Scientist: The target is an ATP/GTP binding protein from Helicobacter.

Target sequence: MNHLLILYNPYYQQDVIQQHLSVLQEKSQVGFGKIRSKLNDQEKHDSLEEIYKATNEKNFLQLFLTDYANLFVAKVIKVSKEIDEGLIPSYYKEKKLEVEDFFIISDLRELVREDFSLLRDQFLANFIAPNNHTYAIYGNNYVYPLPVRLKEERSYF

Starting binder: GWDDHPLEVELEPTDDGILIVEIRPADDPDEEPFVVEVDLDDLEEVPVSDPDVTVSQRPVEVTLPNGERLLIGVNRFIDEDGDEYLHLNVQLIN

In silico complex, binder last:
């Protein structure tokens, strides 16, 4: 089972997760868009294409979404370059966002404190964060999602 | 140039609590970096459900020399052991 992490930016759109939840509740699916960032990550992009091609309902992707304060996990059943506008929040069109890939989500859940503490160490293992001389590690909707390696494989669905 | 290359970002924290953010086109040694200074004291603490950790955040908007605009979310995370992590979210905006 594949696991990816996206660090979303809460400042570019108010209530990002709630707007996606509203569409999911109404339409039973919602697209979450990976927005173009222009960051230099070509090698990671090629490995992600293999994960995207393998993603389907029987082999769903667990996509973790966080802004450091909150953590969600999405059941992704397909990754697509295009999506019906009725399956995404309206701000994508209003802001004319350049989307590289849409993660088609059939379920989206907020993780509680115990699950968040357990997963946080896994997320930080993909970043270098020396004490008091912290270096930036890129991860958001505008960089390629980062592979996450769980200590114990688990389905949140 | 700025149009022809992906971006690389490097960070340098200073003793004064200023984070220096250098943005440059990758593999273009003749292009001068775009420099942004972020005062870490300007980050605002946000409510979190875990009482043993602290999260502070602030957005910074910049315009690159080619006119492209970035929204940079600056995030500071202090874990239960007191270890500090500094992460950026980078987004092109229109």
């Amino acid at each position: 089972m594949n696991h990816l992490l996206i660090l979303y930016n809460p400042y570019y759109q108010q209530d990002v997760i709630q707007q996606h939840l509203s569409v999911l509740q109404e339409k039973s699916q919602v697209g979450f868009g990976k927005i173009r960032s222009k960051l230099n990550d070509q090698e990671k992009h090629d490995s992600l294409e293999e994960i995207y091609k393998a993603t389907n309902e029987k082999n769903f992707l667990q996509l973790f979404l966080t802004d450091y304060a909150n953590l969600f996990v999405a059941k992704v059943i397909k990754v697509s370059k295009e999506i019906d506008e009725g399956l995404i929040p309206s701000y994508y069109k209003e802001k004319k966002l350049e989307v590289e890939d849409f993660f088609i989500i059939s379920d989206l859940r907020e993780l509680v404190r115990e699950d968040f503490s357990l997963l946080r160490d896994q997320f930080l293992a993909n970043f270098i964060a020396p004490n008091n001389h912290t270096y930036a590690i890129y991860g958001n909707n505008y960089v390629y999602p980062l592979p996450v390696r769980l200590k114990e494989e688990r389905s949140y669905f | 140039g700025w149009d022809d290359h992906p971006l690389e970002v490097e960070l340098e924290p200073t003793d004064d609590g200023i984070l220096i953010v250098e943005i440059r086109p990758a593999d273009d040694p003749d292009e001068e970096p775009f420099v942004v200074e972020v005062d870490l004291d300007d980050l605002e603490e946000v409510p979190v459900s875990d009482p043993d950790v602290t999260v502070s955040q602030r957005p910074v908007e910049v315009t690159l020399p080619n006119g492209e605009r970035l929204l940079i979310g600056v995030n500071r995370f202090i874990d239960e052991d007191g270890d500090e992590y500094l992460h950026l979210n980078v987004q092109l905006i229109n």

Every structure and binding effect discussed here is computed, not measured.

Is the glutamine 91 to histidine variant predicted to be a stronger binder?

Colleague: No, weaker. Gln91, in the binder's last strand, rests against the target's Tyr12. With histidine there is no reliable pose, so the contacts can't tell us why.

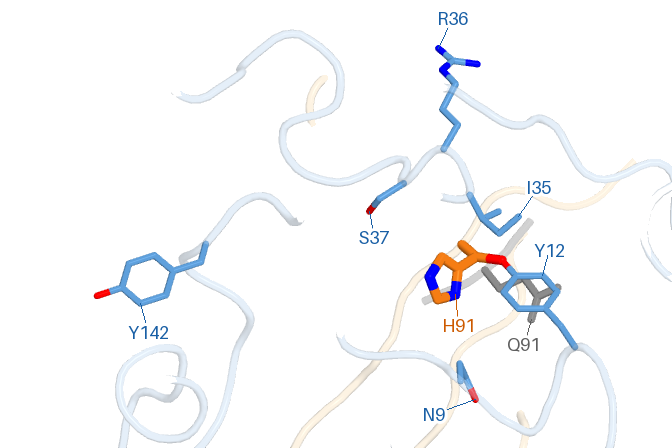
Glutamine 91 to histidine near the target's Asn9 and Tyr12, with the old side chain gray, the new one orange and target residues blue. Dashes in these pictures mark polar contacts in a single prediction; some don't hold up in repeat predictions, and the text doesn't count them.

Scientist: Which better describes glutamine 57 to arginine, stronger or weaker than the parent sequence?

Colleague: Stronger, by prediction, so it becomes the parent sequence. In the binder's fourth strand, Gln57 touches the target's Tyr11 and hydrogen-bonds to the backbone of its Asp67. Arginine keeps both, reaches the target's Pro10 and adds a salt bridge to Asp67. Its length and positive charge probably suit this acidic spot.

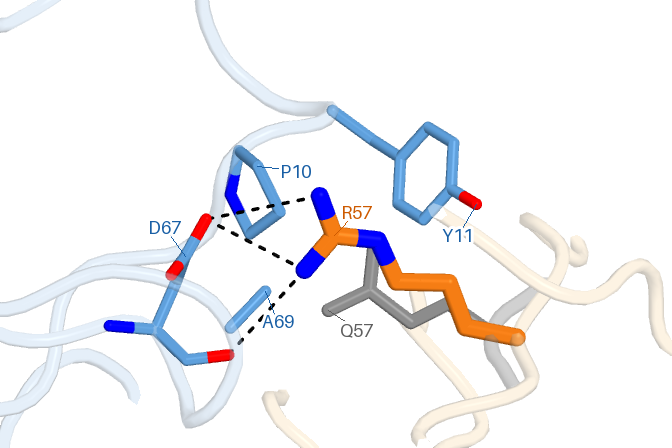
Glutamine 57 to arginine, with the target's Pro10, Tyr11 and Asp67.

Scientist: Glutamate 84 to alanine: keep or toss?

Colleague: Either; predicted binding is about the same, and the parent sequence stays. Both side chains only graze the target around Thr134, so this last-strand position seems to have little to lose.

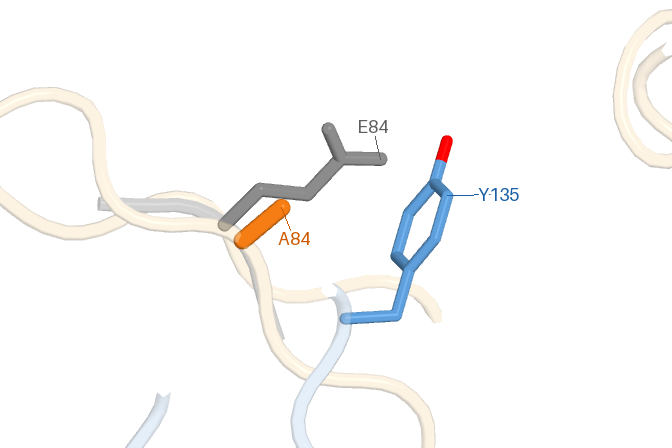
Glutamate 84 to alanine, with the target's Tyr135.

Scientist: Is the interaction likely to be reinforced by phenylalanine 77 to proline?

Colleague: No, likely undermined. Phe77, in the binder's fifth strand, lies against the target's Tyr68, Arg120 and Leu124. Proline reaches only Tyr68. It probably covers too little surface and, lacking a backbone NH, may also disturb the strand.

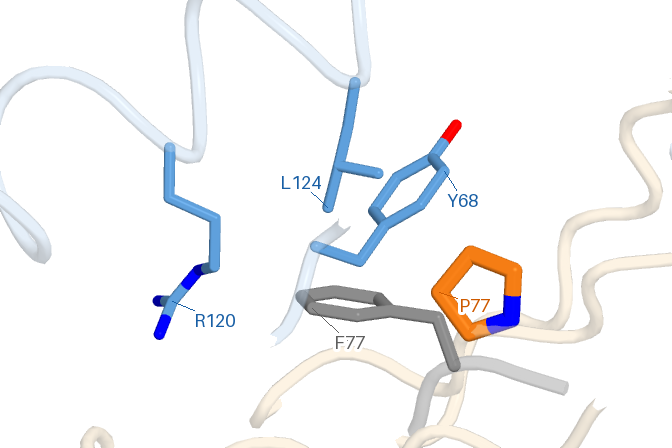
Phenylalanine 77 to proline, with the target's Tyr68, Arg120 and Leu124.

Scientist: Does serine 49 to valine make a stronger binder?

Colleague: No, it's predicted to bind about as well, so serine stays. This binder loop residue only brushes the target's Ala69 and Arg113. Valine gains a backbone hydrogen bond with Ala69 and touches the target's Phe116, but these bring no evident benefit.

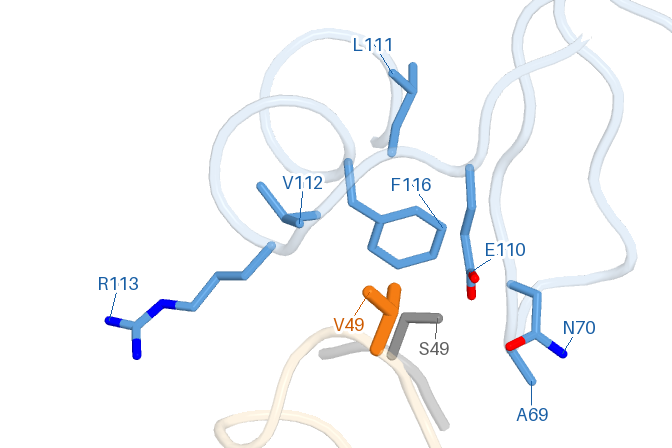
Serine 49 to valine, with the target's Ala69, Arg113 and Phe116.

Scientist: Is valine 90 to proline stronger or weaker than the parent sequence?

Colleague: Stronger in the predictions, and it carries forward. Proline keeps this last-strand position against the target's Leu39 and adds contact with its Asn140. Elsewhere, the binder's Ser49 gains a hydrogen bond to the target's Glu110, while its Trp2 and Leu7 let go of the target's Lys38. The rigid ring may favor this seating.

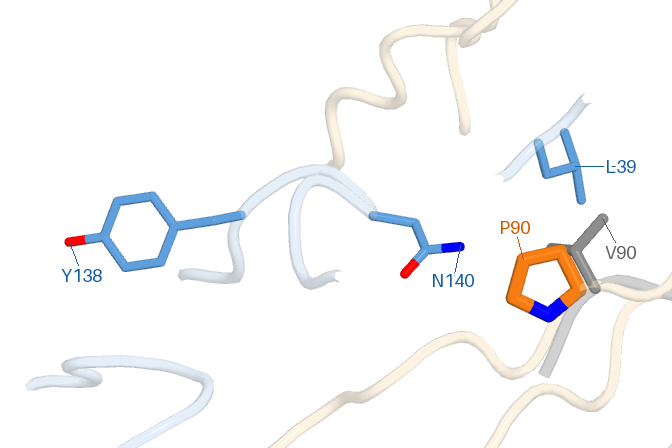
Valine 90 to proline, with the target's Leu39 and Asn140.

Scientist: Keep or toss proline 59 to glycine?

Colleague: Toss; predicted binding worsens. Pro59, in the binder's fourth strand, sits against the target's Tyr11, which glycine hardly reaches. Proline stacks well on aromatic rings, so the change probably costs both that fit and some rigidity.

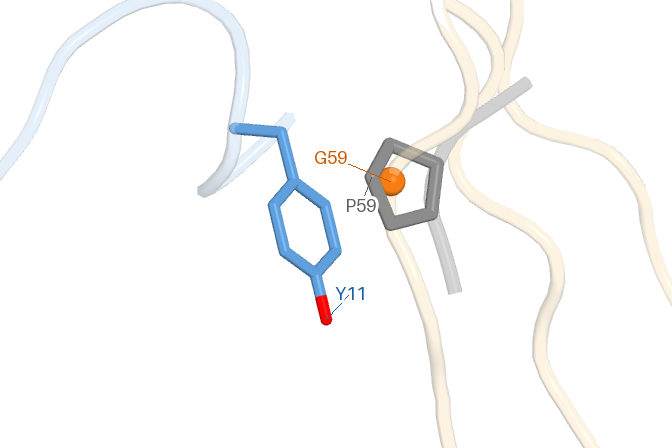
Proline 59 to glycine, with the target's Tyr11.

Scientist: Would arginine 57 to tyrosine reinforce the interaction?

Colleague: No, it's likely to undermine it badly. On the target, tyrosine still touches Tyr11 and finds a hydrogen bond to Asn9, but it loses Pro10 and both the salt bridge and the backbone bond to Asp67. A neutral ring apparently can't replace arginine's grip on that aspartate.

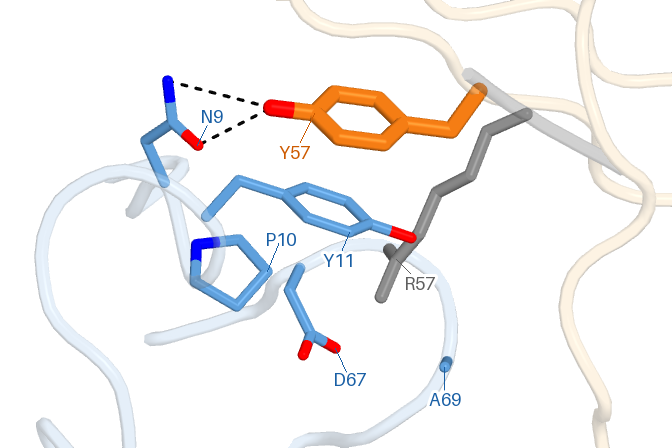
Arginine 57 to tyrosine, with the target's Asn9, Pro10, Tyr11 and Asp67.

Scientist: Is arginine 57 to tyrosine together with glutamate 84 to aspartate a stronger binder?

Colleague: No, it's predicted to be far weaker. The target's Asp67 again loses its partner, and the pose shifts. The binder's Glu84, which by now hydrogen-bonds to the target's Tyr135, gives way to a shorter side chain with no lasting contact. Tyrosine alone already brings a large drop, so aspartate's share is unclear.

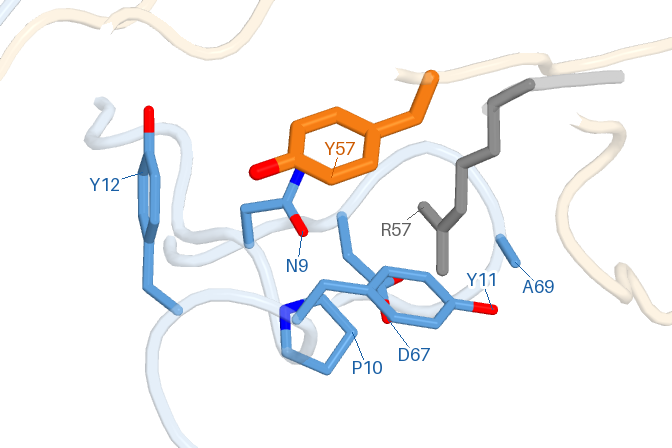
Arginine 57 to tyrosine in the paired variant, with the target's Asn9, Tyr11 and Asp67.

Scientist: Stronger or weaker with glutamate 8 to leucine plus histidine 87 to phenylalanine?

Colleague: Stronger, as modelled, and both join the parent sequence. In the binder's first strand, Glu8 has no lasting contact, whereas leucine meets the target's Thr134. In the last strand, His87 touches the target's Tyr68 and Phe127; phenylalanine keeps Tyr68 and trades Phe127 for Phe123 and Leu124, a plausible hydrophobic match. The pose shifts, and the binder's Leu7 and Val9 pair backbone to backbone with the target's Ile137 and Tyr135. Neither change is tested alone, so neither can claim the credit.

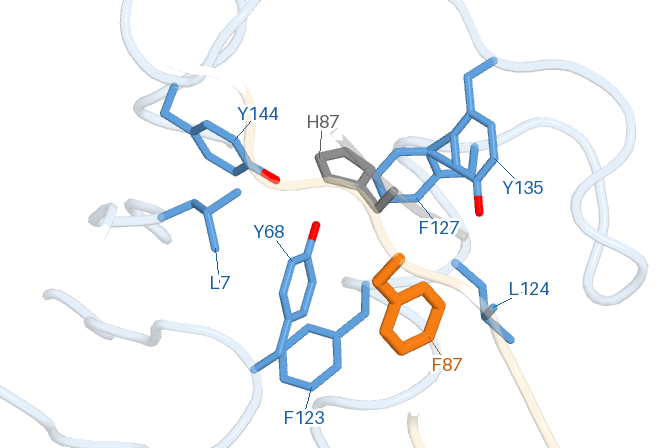
Histidine 87 to phenylalanine, with the target's Tyr68, Phe123, Leu124 and Phe127.

Scientist: Leucine 11 to phenylalanine: keep or toss?

Colleague: Toss; computed binding worsens. Leu11, in the binder's first strand, leans on the target's Tyr135. Phenylalanine meets its Tyr138 instead, the pose shifts, and the new backbone pairing disappears. The ring may be too bulky for that arrangement.

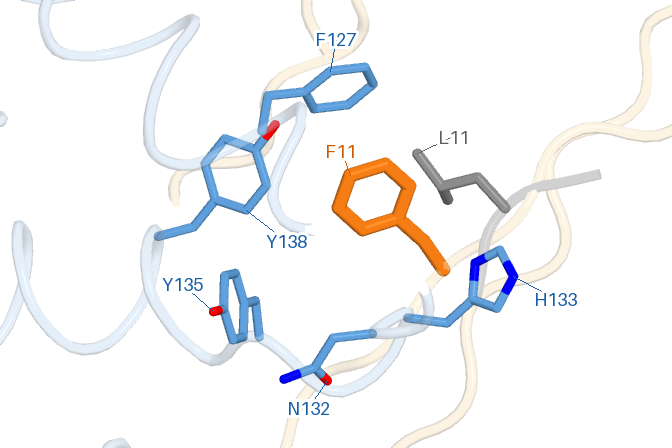
Leucine 11 to phenylalanine, with the target's Tyr135 and Tyr138.

Scientist: Is valine 48 to leucine likely to reinforce the interaction?

Colleague: No, likely to undermine it severely. Val48, in a binder loop, nestles against the target's Ala69, while leucine scarcely touches it. The neighboring Ser49 also loses the hydrogen bonds it now makes to the target's Ala69 and Asn70. The longer side chain probably unseats the loop.

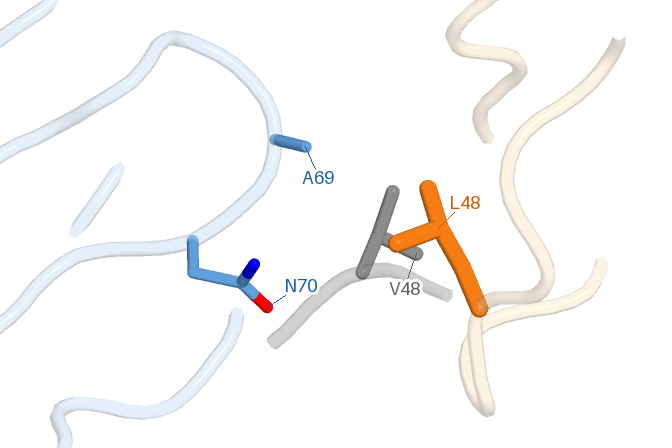
Valine 48 to leucine, with the target's Ala69 and Asn70.

Scientist: Does proline 59 to isoleucine bind more strongly?

Colleague: No, far more weakly, according to the prediction. Isoleucine still touches the target's Tyr11, but the pose shifts and the binder's first strand loses its backbone pairing. Taken with glycine, this suggests that proline's shape and backbone constraint matter beyond simple contact.

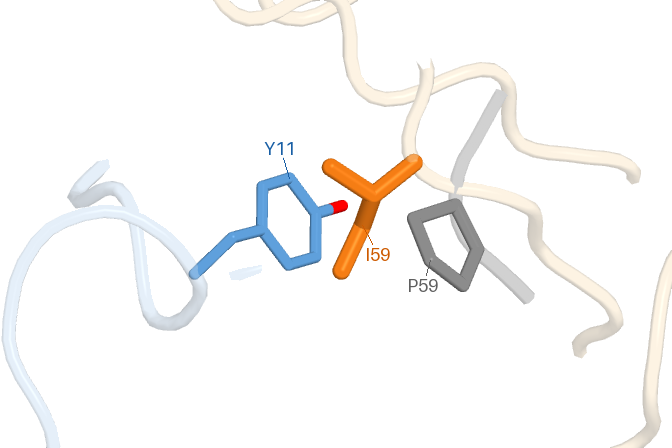
Proline 59 to isoleucine, with the target's Tyr11.

Scientist: And leucine 11 to threonine, stronger or weaker?

Colleague: Neither; it's expected to bind equivalently, so leucine stays. Threonine gives up the target's Tyr135 and just skims its Asn132 and His133. Leucine's contact therefore seems dispensable, which fits the idea that phenylalanine's trouble is bulk.

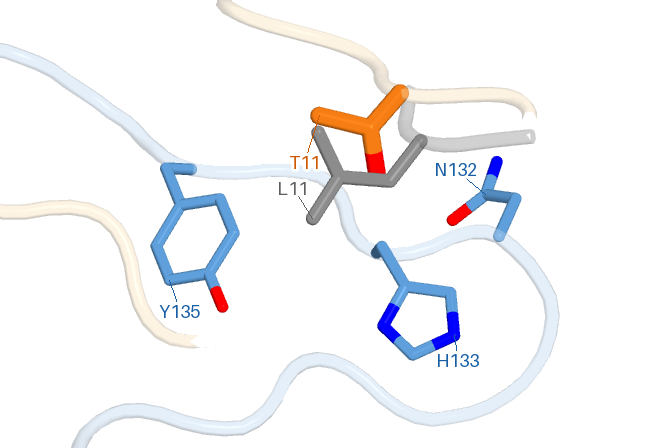
Leucine 11 to threonine, with the target's Asn132, His133 and Tyr135.

Scientist: Keep or toss glutamate 80 to tryptophan with leucine 86 to isoleucine?

Colleague: Either; predicted binding is about level, and neither carries forward. In a binder loop, tryptophan exchanges Glu80's salt bridge to the target's Arg120 for packing against Phe116, Ser117 and Arg120. In the last strand, position 86 moves its backbone bond from the target's Tyr135 to Ala136. The pose shifts and the first strand's pairing is lost, so gains and losses may cancel.

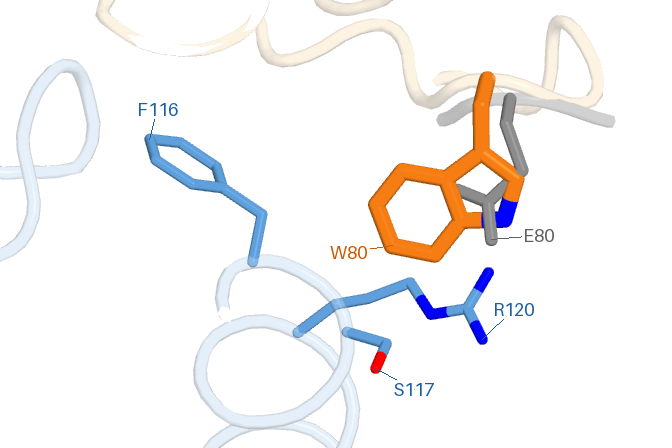
Glutamate 80 to tryptophan, with the target's Phe116, Ser117 and Arg120.

Scientist: Is the interaction reinforced by aspartate 79 to histidine?

Colleague: No, likely undermined. Asp79, in the binder's fifth strand, forms a salt bridge with the target's Arg120, whereas histidine holds no lasting contact. The pose shifts and the first strand unpairs from the target. The negative charge probably helps anchor the binder.

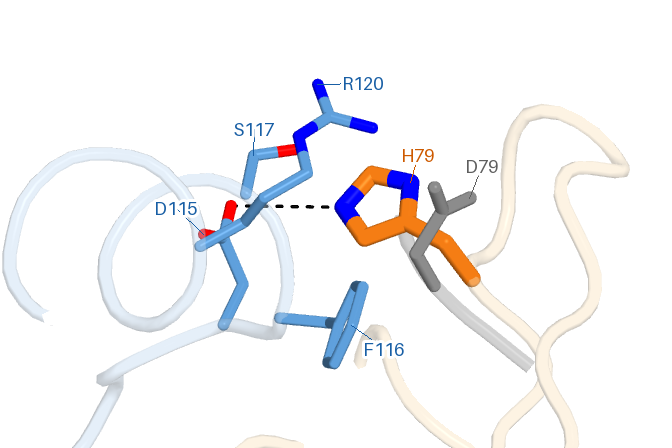
Aspartate 79 to histidine, with the target's Phe116 and Arg120.

Scientist: Which design comes out best overall?

Colleague: The one combining glutamine 57 to arginine, valine 90 to proline, glutamate 8 to leucine and histidine 87 to phenylalanine. It's predicted to bind far better than the start, with a confidently modelled interface.

Final binder: GWDDHPLLVELEPTDDGILIVEIRPADDPDEEPFVVEVDLDDLEEVPVSDPDVTVSRRPVEVTLPNGERLLIGVNRFIDEDGDEYLFLNPQLIN

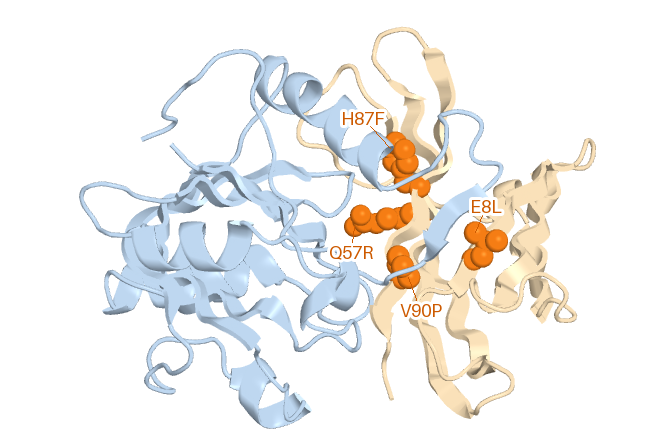
The whole final complex, with the target pale blue, the binder pale orange and side chains that differ from the start as orange spheres.

Scientist: So what does this target want from a binder?

Colleague: The predictions favor arginine at binder position 57 for the target's Asp67, proline at 59 against its Tyr11, and proline at 90 near its Asn140. They favor compact valine at 48 beside the target's Ala69 and glutamine at 91 by its Tyr12. Around the target's Arg120, they prefer an aromatic ring at 77 and a negative charge at 79. Leucine at 8 and phenylalanine at 87 are favored as a pair, in a pose where the binder's first strand runs along the target's Tyr135 and Ile137.

Binder positions 49 and 84 tolerate the single changes tried, and 11 accepts a smaller residue. The predictions argue against phenylalanine at 11, proline at 77 and histidine at 79 or 91, and most strongly against tyrosine at 57, leucine at 48 and isoleucine at 59, with glycine at 59 also unfavorable.